Edits to a nanobody against a bacterial DUF6883 domain-containing protein

The target was a bacterial DUF6883 domain-containing protein: MKPVPATAVVALQLEIGYAMKIPNADRAVIDAGKLVDYLLNPEHRRGGSKAALLISFGYSSAAWQQLEEALRRDHLSQDVFRVRQSAYGTRYEIRAHLSTPIGQPLMLRSVWQVDTGTDVPRFITAYPD

The starting nanobody, numbered sequentially along its chain, was: QVQLVESGGGLVQAGGSLRLSCAASGAVDDISQMTWFRQAPGKEREFVAAVIWVNGRATYLPSVKGRFTISRDNAKNTVYLQMSSLKPEDTAVYYCGGSEILGRVRASEIDYWGQGTQVTVSS

Folding the sequences together gives this model.
Amino acid sequence: MKPVPATAVVALQLEIGYAMKIPNADRAVIDAGKLVDYLLNPEHRRGGSKAALLISFGYSSAAWQQLEEALRRDHLSQDVFRVRQSAYGTRYEIRAHLSTPIGQPLMLRSVWQVDTGTDVPRFITAYPD
Amino acid sequence: QVQLVESGGGLVQAGGSLRLSCAASGAVDDISQMTWFRQAPGKEREFVAAVIWVNGRATYLPSVKGRFTISRDNAKNTVYLQMSSLKPEDTAVYYCGGSEILGRVRASEIDYWGQGTQVTVSS
């Protein structure tokens, strides 16, 4: 029996890695309040450090639509990094660069969920990688 | 912690069939991918097949493609490997592996392992 060659290992990894995108990504829901009141709010008790980072890359709560657009353009198009299934739904994690207003890419993990009995992903949270 | 228990191994003649099972328990919600590996004496563990837990999409080692089928039963938290047209070179200990990250095909990248089940294919 011969071992699998290195090129075949890479091909297997690519095949698995390309096997899944978030379903219905074009219909994904991103709650504006989660962007304005949490991710872009440096005074938020739990999210303030994420907000400080995003603001340092040029995002602002006043122009929250820029962050929404970046998440749709740069993250929802990407392969799923990690997926978990439960009785409450399917949770998808994406790890990808986010283009930012200052032009410096930010490596971010975003979390999305499709609730049981539904077919549309909704944005849960994001944090730096 | 995830626990994986393989079963279904045994002795079978060349050309025969065998179905392996892998029952998962514990923190199974953390698993993105289930994988079968095999290890012949004196060899390293070799990727055989993988399945994405949530959608059942499967990937196979080329030498087993068309002969082996990996599948899952999410209600039982169980993964199967249906092996057909078995050859003496398929003789090995078969291990079930679980990973939290998609795309893991190397043994060193697998997060959880079962204890293995012996498959012996006689000529």

All structures and outcomes here are computed predictions, untested by experiment.

The first mutant, I52P, replaced a CDR2 isoleucine that rested against the target's Met20. Predicted engagement of the target waned sharply from that of the starting design. No reliable bound arrangement emerged, perhaps because proline removed a backbone NH and distorted the start of the loop.

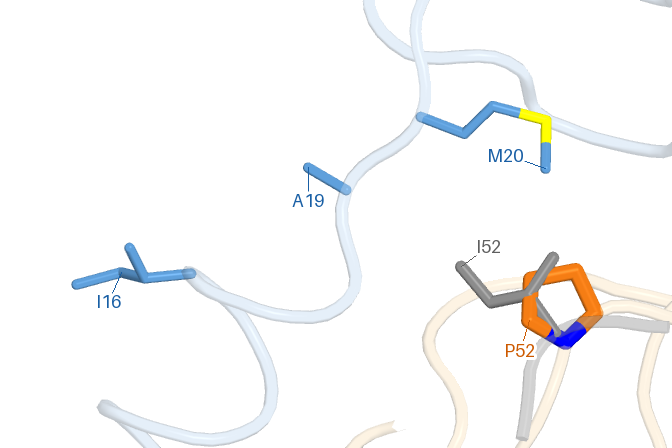
I52P is shown with the old side chain in gray, the new one in orange, and target residues Ile16, Ala19 and Met20 in blue. Dashes in these pictures mark polar contacts in a single prediction; the text goes by what most predictions agree on, which may be fewer bonds.

T59N changed a CDR2 threonine lying against the target's Glu15 and Ile16. Predicted affinity stayed about the same, and the starting design was retained. The binder shifted, setting Asn59 against the target's Leu14 and Tyr18 and giving up contacts with its Leu12 and Ala19, so gains and losses may have cancelled.

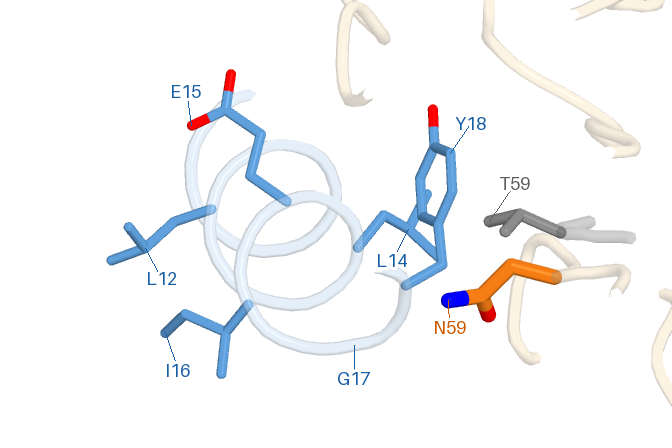
T59N is shown with target residues Leu14, Glu15, Ile16 and Tyr18.

D29Q altered a CDR1 aspartate that only grazed the target's Arg84, Gln85 and Ser86. For this mutant, modelled affinity rose, making it the best design so far. Gln29 also made little contact, but the binder shifted so that its Gln33, Ala50 and Ile52 met the target's Tyr18, while some other packing was lost. The repositioning may explain the gain, as the contacts of Gln29 itself did not.

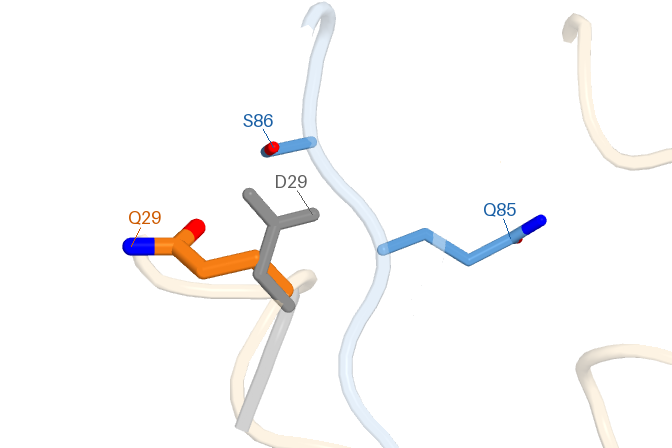
D29Q is shown with target residues Gln85 and Ser86.

L102F enlarged a CDR3 leucine that sat among the target's Met20, Val80 and Val83 and formed a backbone-to-backbone hydrogen bond with its Phe81. The mutant was predicted to bind far less strongly than the best design so far. It could not be placed with confidence, which suggested that a rigid ring did not fit this hydrophobic spot.

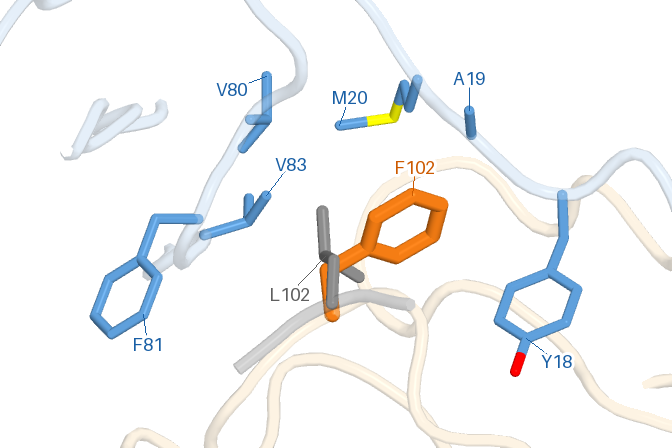
L102F is shown with target residues Met20, Val80, Phe81 and Val83.

S32R+R57F changed two residues that hydrogen-bonded to the target's backbone: Ser32 in CDR1 at Val83, and Arg57 in CDR2 at Gly17 and Ala19. The computed verdict was a badly impaired binder. No dependable complex formed. Phenylalanine's side chain cannot donate those bonds and arginine is much bulkier than serine, so either edit could have been responsible.

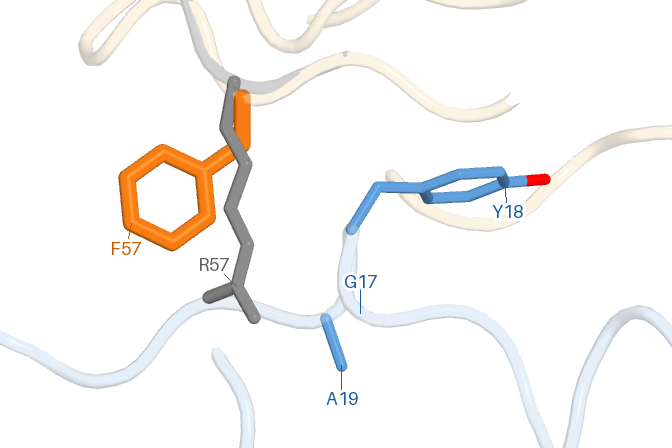
R57F is laid onto the earlier design's pose beside target residues Gly17, Tyr18 and Ala19.

Q33S+R104Y replaced a CDR1 glutamine touching the target's Tyr18 and a CDR3 arginine with no consistent target contact. With these edits applied, expected binding went down steeply. The binder's position became uncertain. Shortening Gln33 may have cost packing, or Tyr104 may have disturbed CDR3, but neither edit was tried alone.

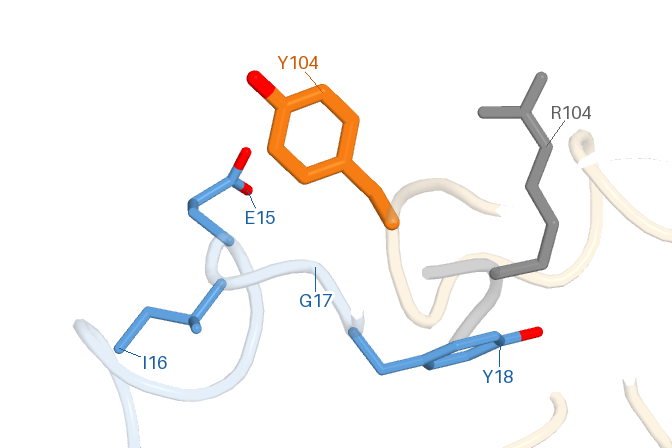
R104Y is shown with target residues Glu15, Ile16, Gly17 and Tyr18.

I52F+I101Y put aromatic rings in place of two isoleucines, one in CDR2 against the target's Tyr18 and Met20, the other in CDR3 against its Phe81. Predicted engagement intensified, and both edits were carried forward with D29Q. Phe52 covered the target's Tyr18, Ala19 and Met20, and the backbones of binder residues Ala50, Phe52 and Arg57 gained hydrogen bonds to that tyrosine, although Gln33 lost touch with it. Tyr101 spanned the target's Phe81 and Arg82, and the binder's Glu100 formed a salt bridge with that arginine. The broader side chains probably filled the interface better, though their shares of the gain were not separated.

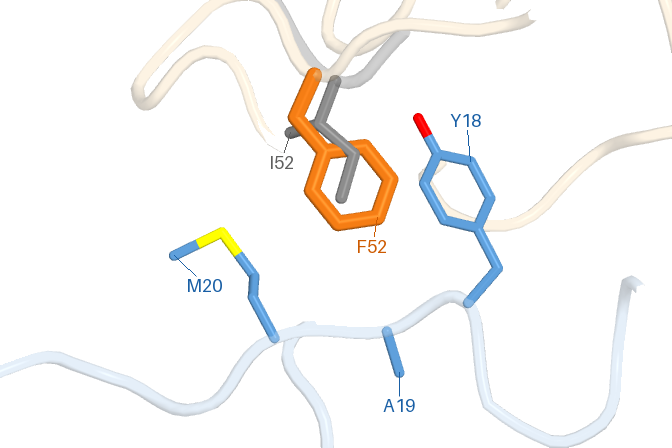
I52F is shown with target residues Tyr18, Ala19 and Met20.

S32R, now on its own, replaced the CDR1 serine bonded to the backbone of the target's Val83. Predicted affinity dropped far below that of the best design so far. No trustworthy binding mode remained, probably because a long, charged side chain had no room so close to the target's strand.

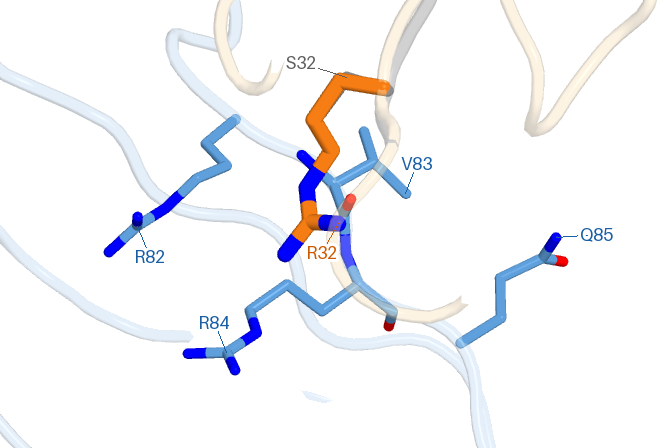
S32R is laid onto the earlier design's pose beside target residues Arg82, Val83, Arg84 and Gln85.

N55L changed a CDR2 asparagine that only brushed the target's Met20. For this mutant, computed affinity fell heavily. The complex was poorly defined, and so faint an original contact did not explain why. Asparagine often supports tight turns, so the loop's shape may have suffered.

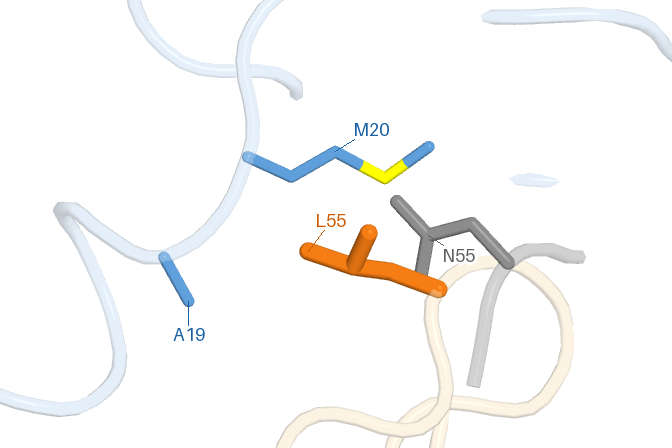
N55L is shown with target residues Ala19 and Met20.

F52I+R106T reverted the CDR2 ring lying across the target's Tyr18, Ala19 and Met20, and replaced a CDR3 arginine that touched the target's helix at Ala11 and formed a salt bridge with its Glu15. In the model, this mutant seemed to bind less strongly than the best design so far. Ile52 reached only the target's Tyr18, CDR2 lost its backbone hydrogen bonds to that residue, and Thr106 merely skimmed the target's Thr7. Both the looser CDR2 fit and the missing salt bridge could have contributed.

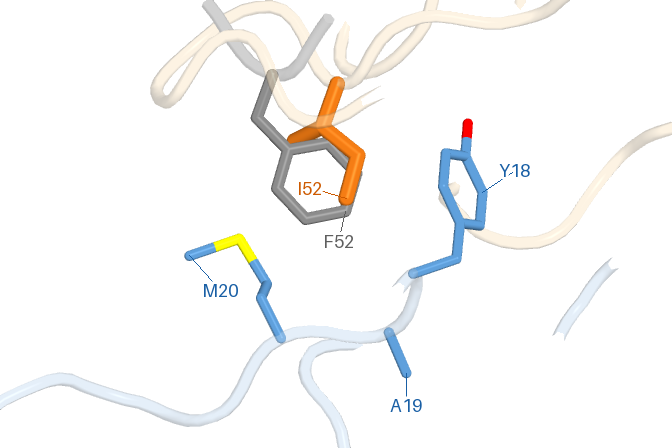
F52I is shown with target residues Tyr18, Ala19 and Met20.

F52S put a small polar residue in place of the same ring over the target's Tyr18, Ala19 and Met20. The predicted verdict was a severely impaired binder. It had no well-defined place on the target. Together with the proline and isoleucine results, this suggested that the position needed a large hydrophobic surface.

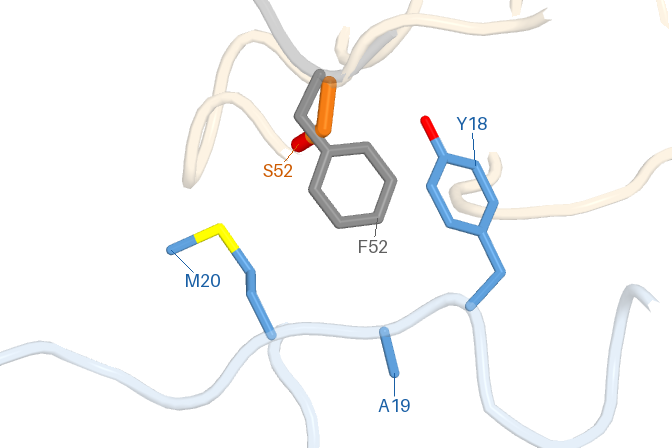
F52S is laid onto the earlier design's pose beside target residues Tyr18, Ala19 and Met20.

Q29I changed the CDR1 glutamine that lightly touched the target's Val83, Arg84 and Gln85. With this edit applied, predicted binding went up, and the mutant became the best design so far. Ile29 settled against the target's Arg84 and Gln85. Both have nonpolar stretches below their polar tips, which isoleucine probably matched better than aspartate or glutamine had.

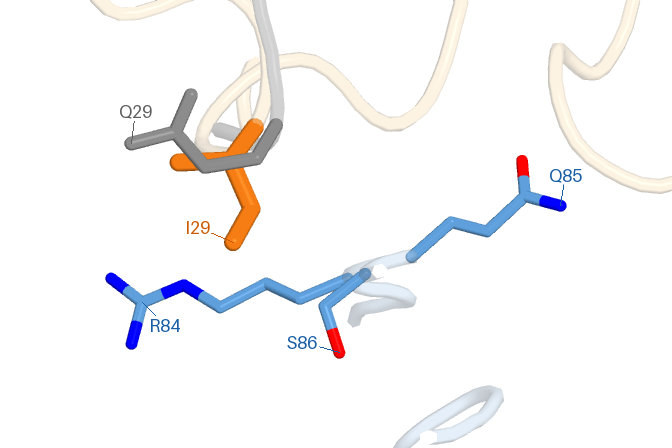
Q29I is shown with target residues Arg84, Gln85 and Ser86.

D30Q+V105W altered a CDR1 aspartate salt-bridged to the target's Arg84 and a CDR3 valine nestled against the target's helix at Ala11, Leu14 and Glu15. Modelled engagement waned greatly. Gln30 still touched the target's Arg84 but without the charge pairing, and Trp105 no longer met its Ala11. The binder's Ile29 also came away from Arg84, and its Ala50 from the target's Tyr18. The lost charge, the added bulk or both may have unseated the binder.

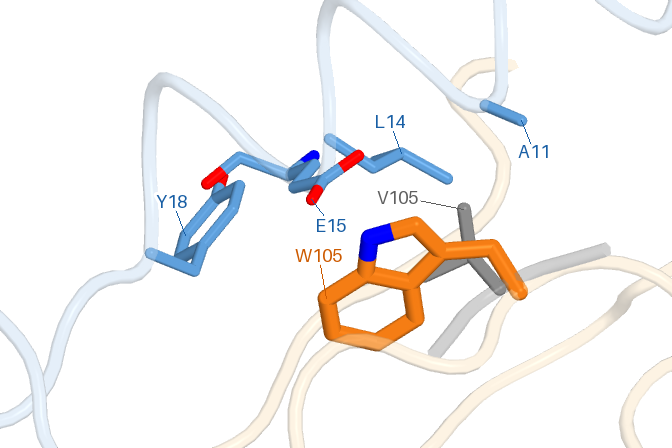
V105W is shown with target residues Ala11, Leu14, Glu15 and Tyr18.

S32A removed the CDR1 hydroxyl that bonded to the backbone of the target's Val83. Predicted affinity went down. Ala32 scarcely reached that valine, and the binder's Ile29 lost its packing against the target's Arg84. The loss was milder than with arginine, which suggested that small size preserved the fit while the hydroxyl added a useful bond.

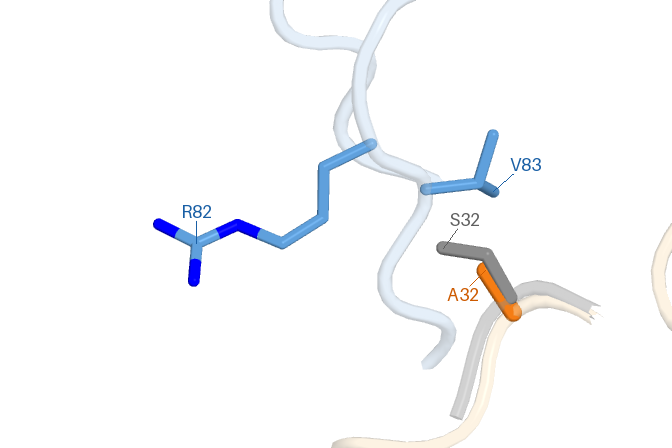
S32A is shown with target residues Arg82 and Val83.

L102F was tried again on the updated design, where the CDR3 leucine still lay among the target's Met20, Val80 and Val83 and paired with the backbone of its Phe81. The mutant was expected to bind much less strongly than the best design so far. Again no convincing complex emerged, so the intervening edits had apparently made no room for the ring.

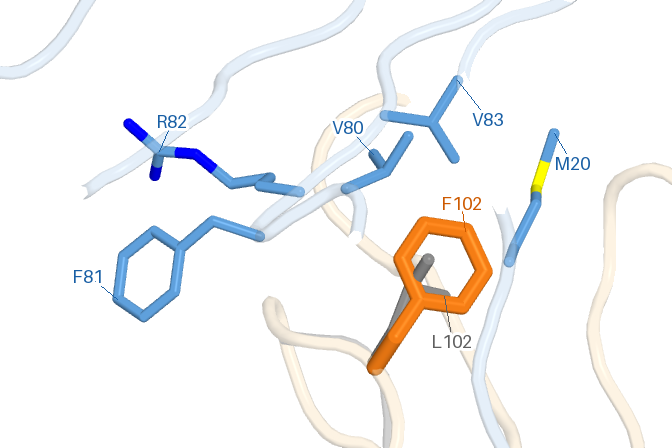
L102F is shown with target residues Met20, Val80, Phe81, Arg82 and Val83.

I29D+Y101I restored two starting residues, replacing the CDR1 isoleucine against the target's Arg84 and Gln85 and the CDR3 tyrosine against its Phe81 and Arg82. By prediction, the mutant seemed to bind less strongly than the best design so far. Asp29 made only glancing contact, and Ile101 kept the target's Phe81 but not its Arg82. Reduced packing along this strand was the likely cause, though the tyrosine's own contribution was never isolated.

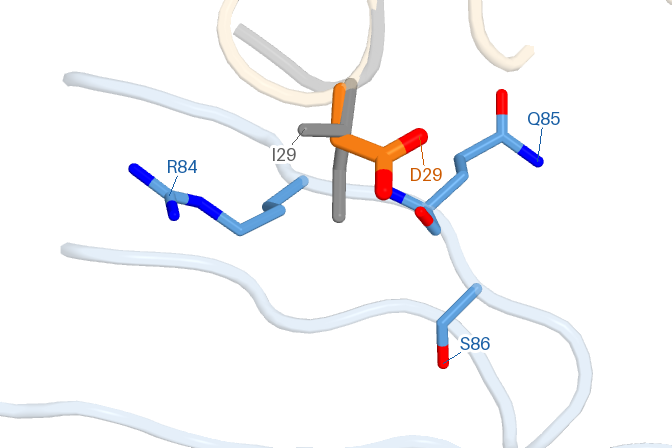
I29D is shown with target residues Arg84, Gln85 and Ser86.

The best design overall carried D29I+I52F+I101Y and was predicted to bind far better than the start, with a confidently modelled interface: QVQLVESGGGLVQAGGSLRLSCAASGAVIDISQMTWFRQAPGKEREFVAAVFWVNGRATYLPSVKGRFTISRDNAKNTVYLQMSSLKPEDTAVYYCGGSEYLGRVRASEIDYWGQGTQVTVSS

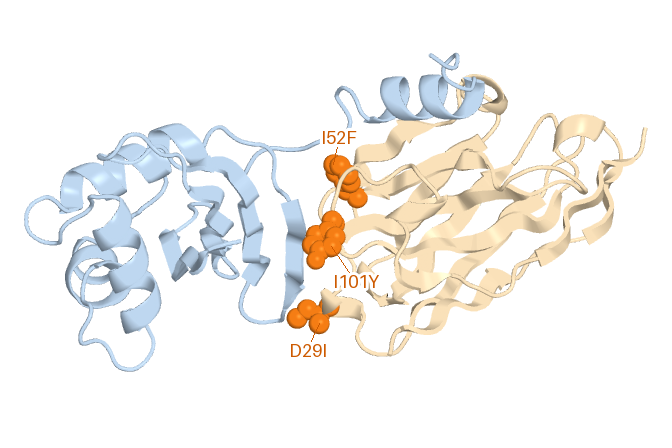
The whole final complex is shown with the target in pale blue, the binder in pale orange, and side chains that differ from the start as orange spheres.

The predictions favored a binder that covered the target's loop from Gly17 to Met20 and its strand from Phe81 to Gln85. At the loop, they preferred a large aromatic residue at binder position 52, accompanied by CDR2 backbone hydrogen bonds to the target's Tyr18. Along the strand, they preferred hydrophobic isoleucine at binder position 29, a small hydrogen-bonding serine at 32 and leucine at 102. The best design also set its Asp30 and Glu100 against the target's arginines, its Tyr101 on the strand, its Arg57 on the loop, and its Val105 and Arg106 on the helix, although none of these was tested alone.

The predictions argued against proline or serine at binder position 52, arginine or alanine at 32, phenylalanine at 102 and leucine at 55. On the weaker evidence of paired edits, they also disfavored removing the salt bridges at binder positions 30 and 106 or adding bulk at 105.